Designing a minibinder against janus-B

The target was sex-regulated protein janus-B, from Ecdysozoa, possibly a single domain of the full protein.

Target sequence: MIIFLISLVFTLDLEFKRNWILIVPNTLHSMPLENIPDVDIDPEGLFKYIMIKITSKSTGDEKLIIRGYKHCKWHKNIFKEAEKKIGTSFSLKCVGGGRINHEPQKKSLFIYGYSQRYGPAKHEQAVNLLQKKYPEYKITYSYDGY

The starting design was a minibinder of 65 residues: QPLPEESIEQLLDPATPDAVRAAIVRRFLGMSSSEFHERYGSEALSAYIRVRNRAYPELAGEDYD

This is the structural model for those sequences.
């Protein structure tokens, strides 16, 4: 008797929770800021990079992110590509750039130089973000070079 | 001649005329970017590079970004 009643309550509770999940409004279509990758760079090679301050238009939350792609000739091309990939739910501001030498076989990243358009990124901040994604890497930087 | 720190203060002042900014930057052309950053910090380096590339484009490395 009691076991049968407990089983019935469990069944109704699970079905109720399942139905509530199905009713959740479409507000979950907005991507939360934490789902935007902190680091999106090419897996190897020498390429330009930028630091972006990204701000959620819906929450006002913000963070710094890194983008860098070998196929982008100019730092502004990287910014335009980031805008296209991330979409209009976020406001983006480039806060500087440089170059990355990504040598995955050596587990090394070297961050250097500057963007002529955007100036130098704070490379120390870039190293901190990169070290989280590549904890096994030797990551170094210089403000010299272009 | 002003102290280097006074020149950096003028470089960072948005009211400073472009000709004065170029003269200030000329003073530091022999200093590496790493040394400049160590002495004056990231904000000053960013202003220095921006003004230098505009006033002395022959010193800016590769093609315009």
């Amino acid at each position: 008797m009691i076991i049968f009643l407990i089983s019935l309550v469990f069944t109704l509770d699970l079905e109720f929770k399942r139905n509530w999940i199905l009713i959740v409004p479409n507000t979950l279509h907005s991507m939360p800021l934490e789902n935007i990758p902190d680091v999106d760079i090419d897996p190897e090679g020498l390429f330009k990079y930028i630091m972006i301050k990204i701000t959620s238009k819906s929450t006002g939350d913000e963070k710094l992110i890194i983008r860098g792609y070998k196929h982008c000739k100019w730092h502004k091309n990287i910014f335009k590509e980031a805008e296209k990939k991330i979409g209009t739910s976020f406001s983006l501001k480039c806060v500087g750039g440089g170059r990355i030498n990504h040598e995955p076989q050596k587990k090394s990243l070297f961050i250097y130089g500057y963007s002529q358009r955007y100036g130098p990124a704070k490379h120390e901040q870039a190293v901190n973000l990169l070290q989280k994604k590549y904890p096994e890497y030797k990551i170094t930087y210089s403000y010299d070079g272009y | 001649q002003p102290l280097p720190e006074e020149s950096i203060e003028q470089l960072l002042d948005p009211a400073t005329p472009d000709a004065v900014r170029a003269a200030i930057v000329r003073r530091f052309l022999g200093m590496s970017s790493s040394e400049f950053h160590e002495r004056y910090g990231s904000e000053a380096l960013s202003a220095y590079i921006r003004v230098r590339n505009r006033a002395y484009p022959e010193l800016a490395g590769e093609d315009y970004d």

The site lay mostly on the target's loops, at Tyr114, Gln116, Pro120, Ala121, Lys122, Tyr143, Asp144 and Tyr146, with Ser142 on a strand and Glu124 on a helix. All structures and binding effects described here were computed, and none has been tested by experiment.

Each step mutated the best design so far, called the reference. The first reference was the starting design, which could not be placed on the target with confidence. Mutated positions always belong to the binder.

With His37 to Phe in helix 3 and Arg52 to Asn in helix 4, the binder was predicted to underperform the reference. The pair removed a ring that can hydrogen bond and a positive charge, but neither design had a reliable placement, so contacts could not explain the loss.

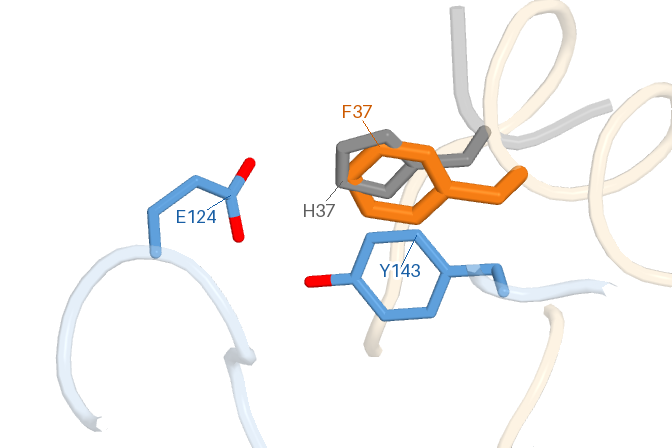
His37 to Phe near target Glu124 and Tyr143, with the old side chain gray, the new one orange and target residues blue. The close-ups each come from a single predicted structure, whose polar contacts are dashed; the text counts only contacts that most of the models share.

The next step made Ser32 to Asp and Asp65 to Asn, and predicted binding deteriorated. These loop mutations moved a negative charge from the tail to just before helix 3. The binder's position remained uncertain.

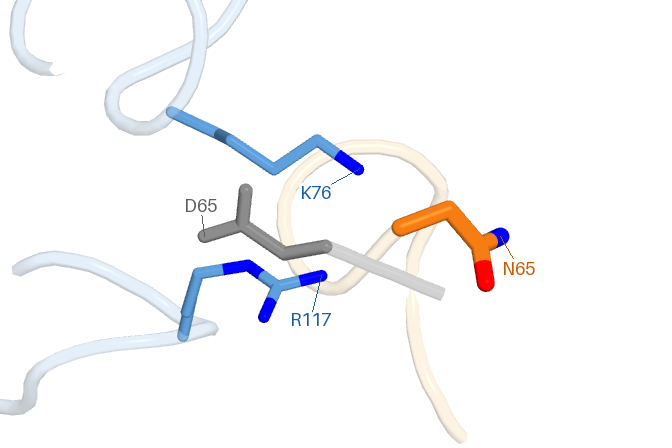
Asp65 to Asn near target Lys76 and Arg117, with the old binder overlaid on the new pose.

Against the reference, the variant with His37 to Tyr and Asp65 to Phe lost on predicted affinity. The aromatic replacements produced no settled complex to interpret, and the starting design stayed in place.

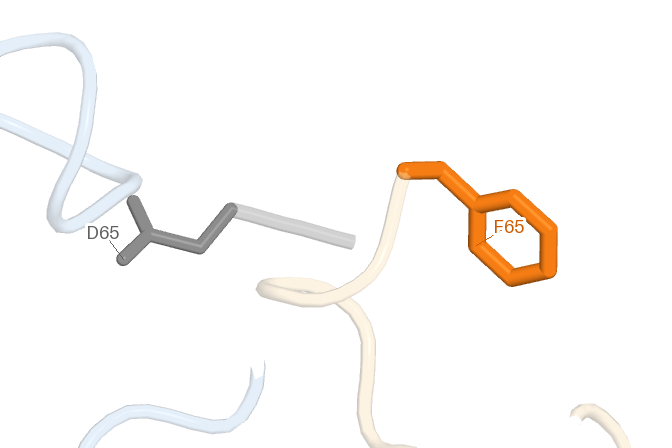
Asp65 to Phe, with the old binder overlaid on the new pose and no target residue close enough to draw.

The model suggested that Ser42 to His with Ala60 to Ile greatly enhanced recognition of the target. A defined interface appeared. His42, in helix 4, hydrogen bonded to the backbone of target Pro120 and lay against Pro120, Lys122 and Tyr143, while Ile60, in the tail loop, only grazed target Tyr114 and Gln116. Histidine plausibly filled a space that serine was too small for, although this step could not separate the two mutations. The variant became the reference.

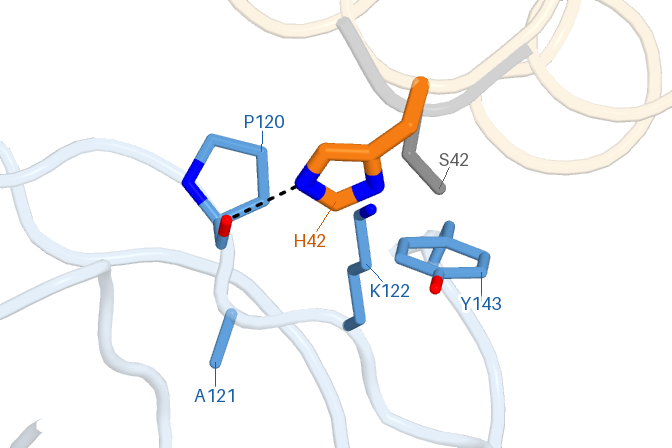
Ser42 to His among target Pro120, Ala121, Lys122 and Tyr143.

The binder was then altered by His37 to Phe and Ile49 to Glu, and its modeled grip loosened sharply. In the reference, His37 had hydrogen bonded to target Tyr143 and rested against it, and Ile49, in helix 4, had covered target Tyr114 and Pro120. The variant had no dependable placement. Phenylalanine cannot make that bond, and glutamate brings a charge to a nonpolar patch, so either could have been responsible.

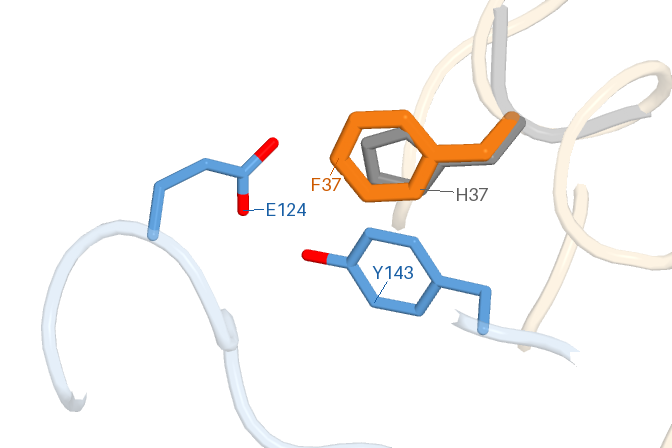
His37 to Phe near target Glu124 and Tyr143, with the variant overlaid on the earlier pose.

Carrying Ser34 to Leu and Ser46 to Lys, the binder was expected to fall far short of the reference. Ser34, in helix 3, had hydrogen bonded to target Ser142, Asp144 and the backbone of Tyr143. Leucine leaned on Tyr143 and Asp144 without those bonds, and binder Ser33 and His42 lost contacts too. Lys46 kept serine's contact with target Pro120 and reached the backbone of Val95, which apparently did not make up for the lost polar network.

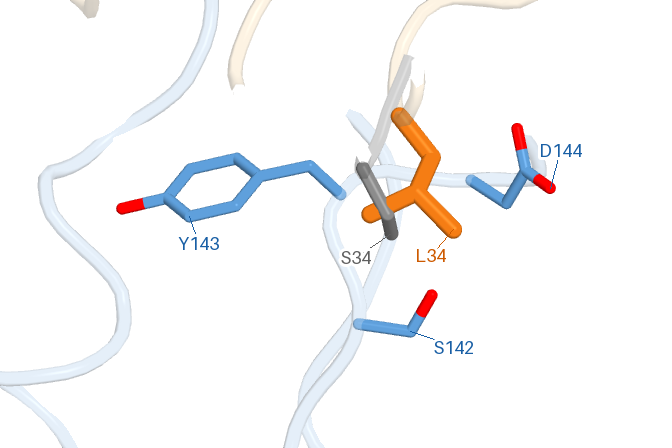
Ser34 to Leu beside target Ser142, Tyr143 and Asp144.

His42 to Glu came next, and computed binding deteriorated steeply. Histidine's contacts with target Pro120, Lys122 and Tyr143 gave way to an uncertain placement. This single mutation showed that position 42 mattered in its own right. Even with Lys122 nearby, a carboxylate seemed a poor substitute for a ring that could cover nonpolar surface.

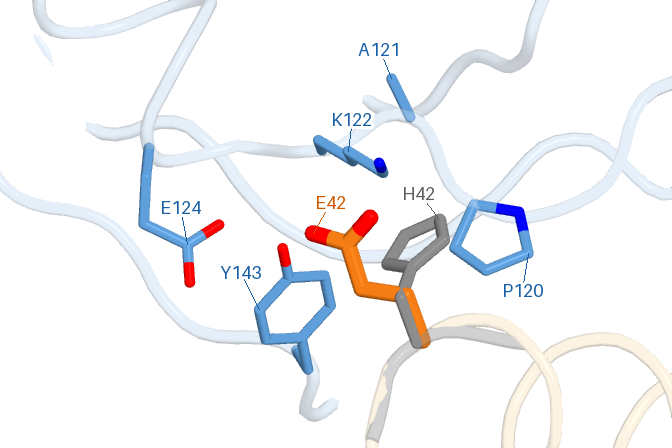
His42 to Glu near target Pro120, Lys122, Glu124 and Tyr143, with the variant overlaid on the earlier pose.

The variant with Arg52 to Val and Asp65 to Pro roughly tied the reference on predicted affinity. Valine dropped arginine's hydrogen bond to target Tyr114. Proline only brushed target Asp144, giving up a salt bridge to Lys48 and hydrogen bonds to His75, Ser115, Gln116 and Arg117. Those extensive contacts evidently counted for little, perhaps because a chain end is mobile. The reference was kept.

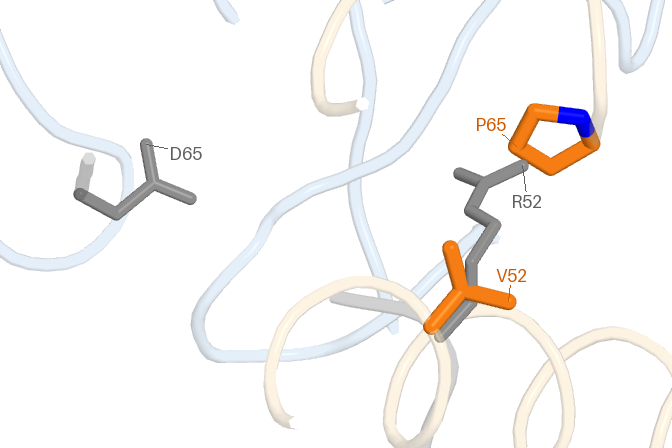
Asp65 to Pro and Arg52 to Val, with the old binder overlaid on the new pose and no target residue close enough to draw.

Modeling indicated that Ser34 to Asn with Ile49 to Lys severely hindered recognition. The binder no longer settled on the site. Asparagine may have been too long to reproduce serine's bonds around target Asp144, and lysine put a charge where isoleucine had met Tyr114 and Pro120. The blame could not be divided.

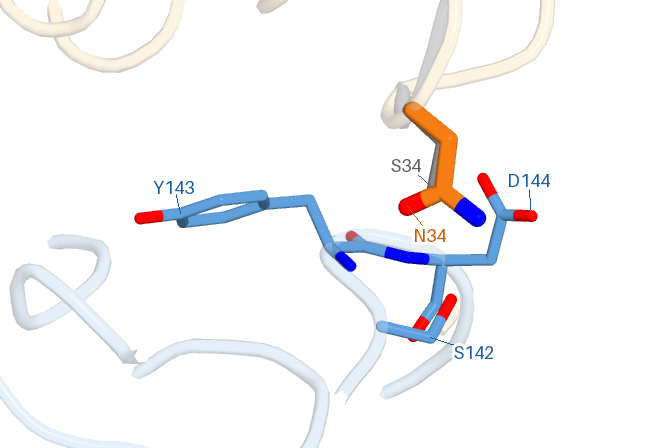
Ser34 to Asn beside target Ser142, Tyr143 and Asp144, with the variant overlaid on the earlier pose.

Ser32 to Arg and Ser34 to Phe left the predicted grip much looser. Arg32 lost serine's faint contact with target Asp144, and Phe34 traded the hydrogen bond network for a glancing touch on target Tyr114. The binder shifted, bringing its His37 and Leu45 against Tyr114 and pulling Ser33 from Tyr143 and Asp144. A bulky ring probably did not fit where serine had sat.

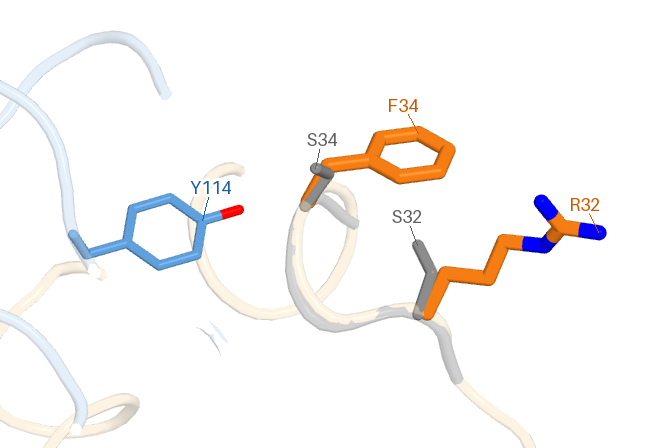
Ser34 to Phe and Ser32 to Arg with target Tyr114, the old binder overlaid on the new pose.

With His42 to Met and Ile60 to Tyr, the binder was predicted to track the reference closely. Methionine still lay against target Pro120, Lys122 and Tyr143, without histidine's hydrogen bond, and the backbone of Tyr60 bonded to target Gln116. Filling the space at 42 appeared more important than the bond, unless Tyr60 was compensating. Neither mutation was carried forward.

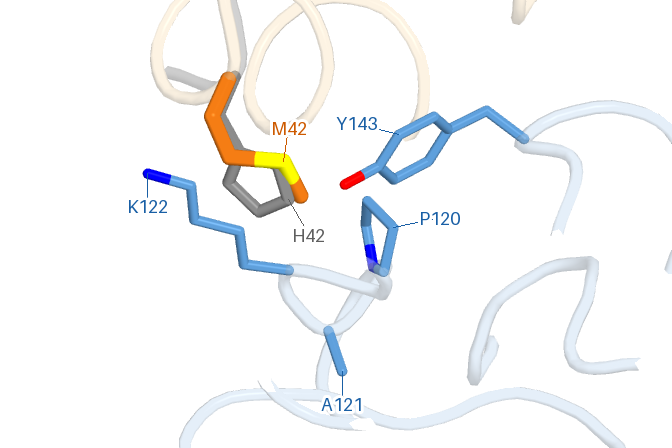
His42 to Met among target Pro120, Ala121, Lys122 and Tyr143.

After Ser34 to Glu and Asn53 to Glu, modeled binding declined. Glu34 kept the bonds involving backbone atoms but lost serine's others to target Ser142 and Asp144, and it placed an acid near an acid. In helix 4, Glu53 kept asparagine's bond to target Tyr114 and added contact with Gln116, while the tail lost bonds to target His75 and Tyr146. The gains at 53 seemed not to cover the losses.

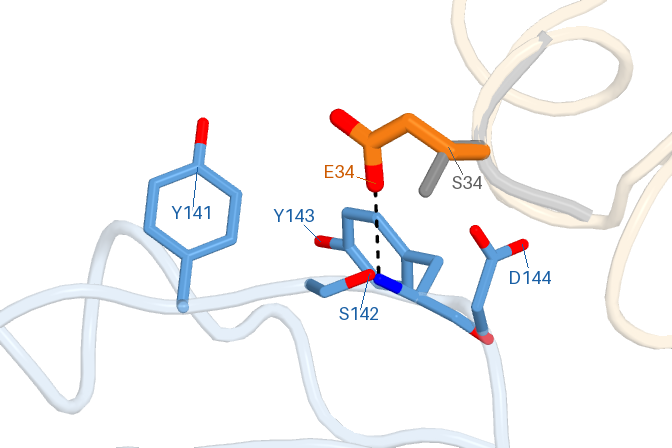
Ser34 to Glu beside target Tyr141, Ser142, Tyr143 and Asp144.

The His42 to Gly and Ile60 to Leu variant lost heavily on computed affinity. It had no trustworthy placement. Glycine left nothing to meet target Pro120, Lys122 and Tyr143, and it also tends to weaken helices, making it a likelier cause than the conservative swap at the lightly engaged position 60.

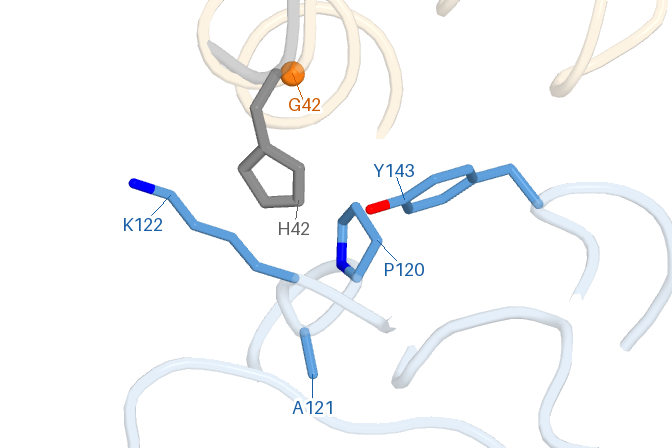
His42 to Gly among target Pro120, Ala121, Lys122 and Tyr143.

The model suggested that Ser33 to Gly, in helix 3, had little effect on recognition. Serine's contact with target Tyr143 went, but the backbone hydrogen bond to Asp144 needed no side chain and survived. The reference stood.

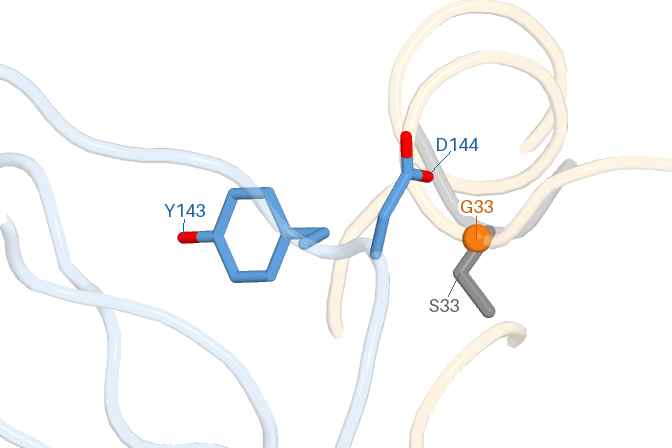
Ser33 to Gly beside target Tyr143 and Asp144.

The binder next received Ile49 to Arg and Ile60 to Ala, and its expected grip weakened greatly. It again lacked a defined position. Every charged replacement for Ile49 had now accompanied a large loss, suggesting that target Tyr114 and Pro120 preferred a hydrophobic partner. None was tested alone, however, and here the return to alanine at 60 may have contributed.

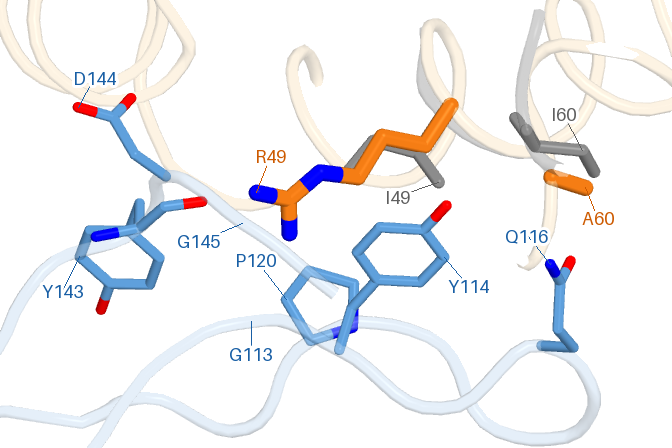
Ile49 to Arg and Ile60 to Ala near target Tyr114, Gln116, Pro120 and Tyr143, with the variant overlaid on the earlier pose.

With Ser33 to Asp, the binder was predicted to outbind the reference. Like glycine, aspartate kept the backbone bond to target Asp144 and lost the contact with Tyr143, and binder Asp65 also let go of target Gln116. The contacts did not explain the gain, though aspartate often stabilizes the start of a helix. This variant became the reference.

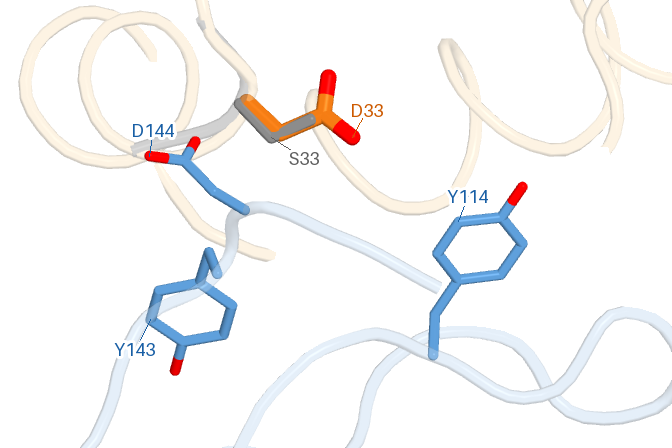
Ser33 to Asp near target Tyr114, Tyr143 and Asp144.

Ala19 to Asp followed, and predicted binding held steady. Neither residue at this helix 2 position made lasting contact with the target. A new contact between binder Asp65 and target Trp74 brought no evident benefit, and the mutation was not kept.

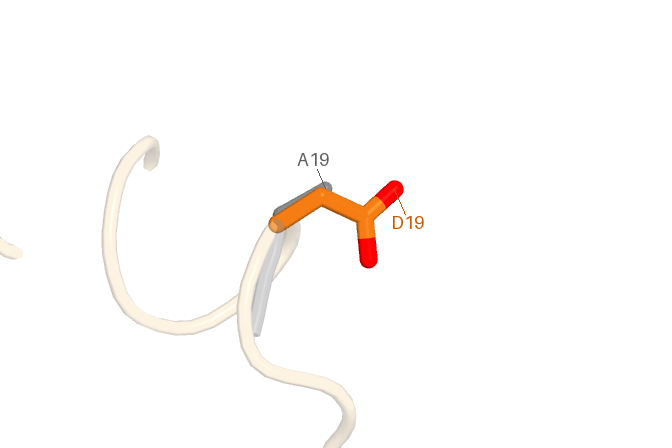
Ala19 to Asp, with no target residue close enough to draw.

Against the reference, the Leu45 to Ala and Ser46 to Asp variant lost badly on modeled affinity. Leu45, in helix 4, had spanned target Pro120 and Tyr143, and alanine reached neither. Asp46 still touched Pro120, but binder His42 came away from Tyr143, and new tail contacts did not compensate. Lost hydrophobic cover was a plausible cause, as was the charge beside the proline.

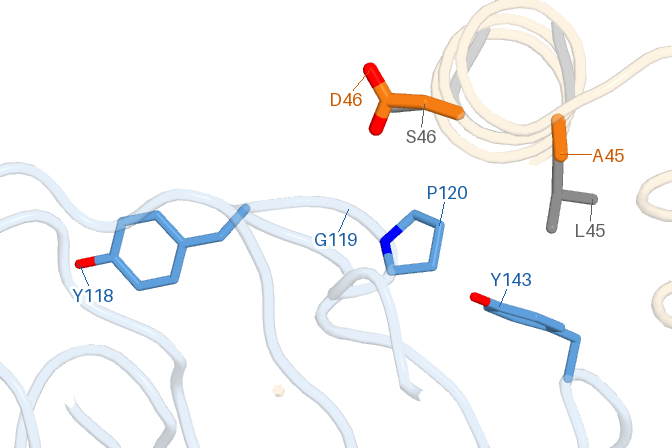
Ser46 to Asp and Leu45 to Ala near target Tyr118, Gly119, Pro120 and Tyr143.

The model suggested that Glu62 to Arg with Asp65 to His enhanced recognition. Position 62 had no lasting target contact before or after, and His65 gave up aspartate's contacts with target His75, Ser115 and Arg117. Binder Asp63 also lost a salt bridge to target Arg99, while Asn53 settled against target Tyr114 and Ile60 against Tyr146. The less acidic tail may have allowed that closer fit, but neither mutation could be credited alone. Both were carried forward.

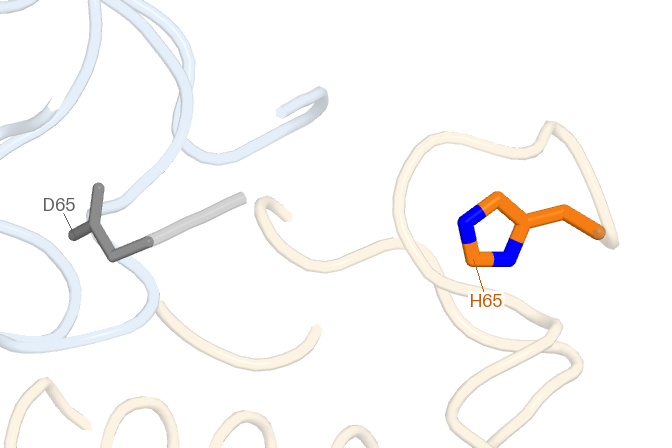
Asp65 to His, with the old binder overlaid on the new pose and no target residue close enough to draw.

That variant was the best design overall, with a confidently modeled interface and far better predicted binding than the start. It carried Ser33 to Asp, Ser42 to His, Ala60 to Ile, Glu62 to Arg and Asp65 to His.

Final sequence: QPLPEESIEQLLDPATPDAVRAAIVRRFLGMSDSEFHERYGHEALSAYIRVRNRAYPELIGRDYH

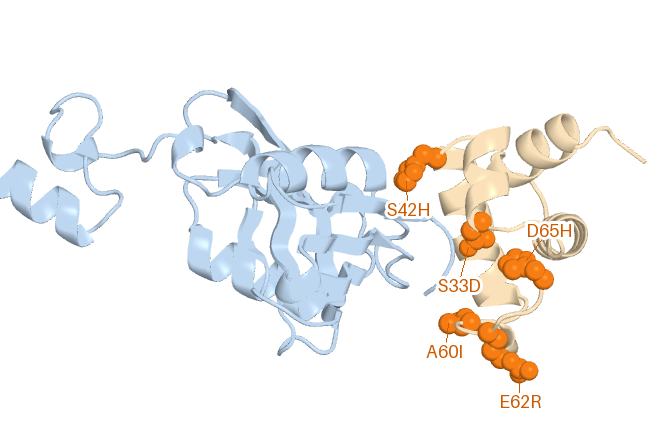
The final complex, with the target pale blue, the binder pale orange and side chains that differ from the start as orange spheres.

The predictions favored a binder that covered target Tyr114, Pro120 and Tyr143 with helix 4 and hydrogen bonded to Ser142 through Asp144 with helix 3. Binder position 42 called for a sizable, uncharged side chain, histidine or possibly methionine, rather than glutamate or glycine. Hydrophobic Leu45 and Ile49 extended that cover, a small polar serine suited 34, and His37 supplied a ring and a hydrogen bond for target Tyr143. Aspartate was preferred at 33, where the contact ran through the backbone. At the rim, Asn53 met target Tyr114, and Ile60 met Gln116 and Tyr146.

The models argued against larger residues at 34, charges at 46 or 49, and shrinking 45, although that evidence all came from paired mutations. They gave little reason to preserve the terminal aspartate's polar contacts, which could be lost with no predicted penalty.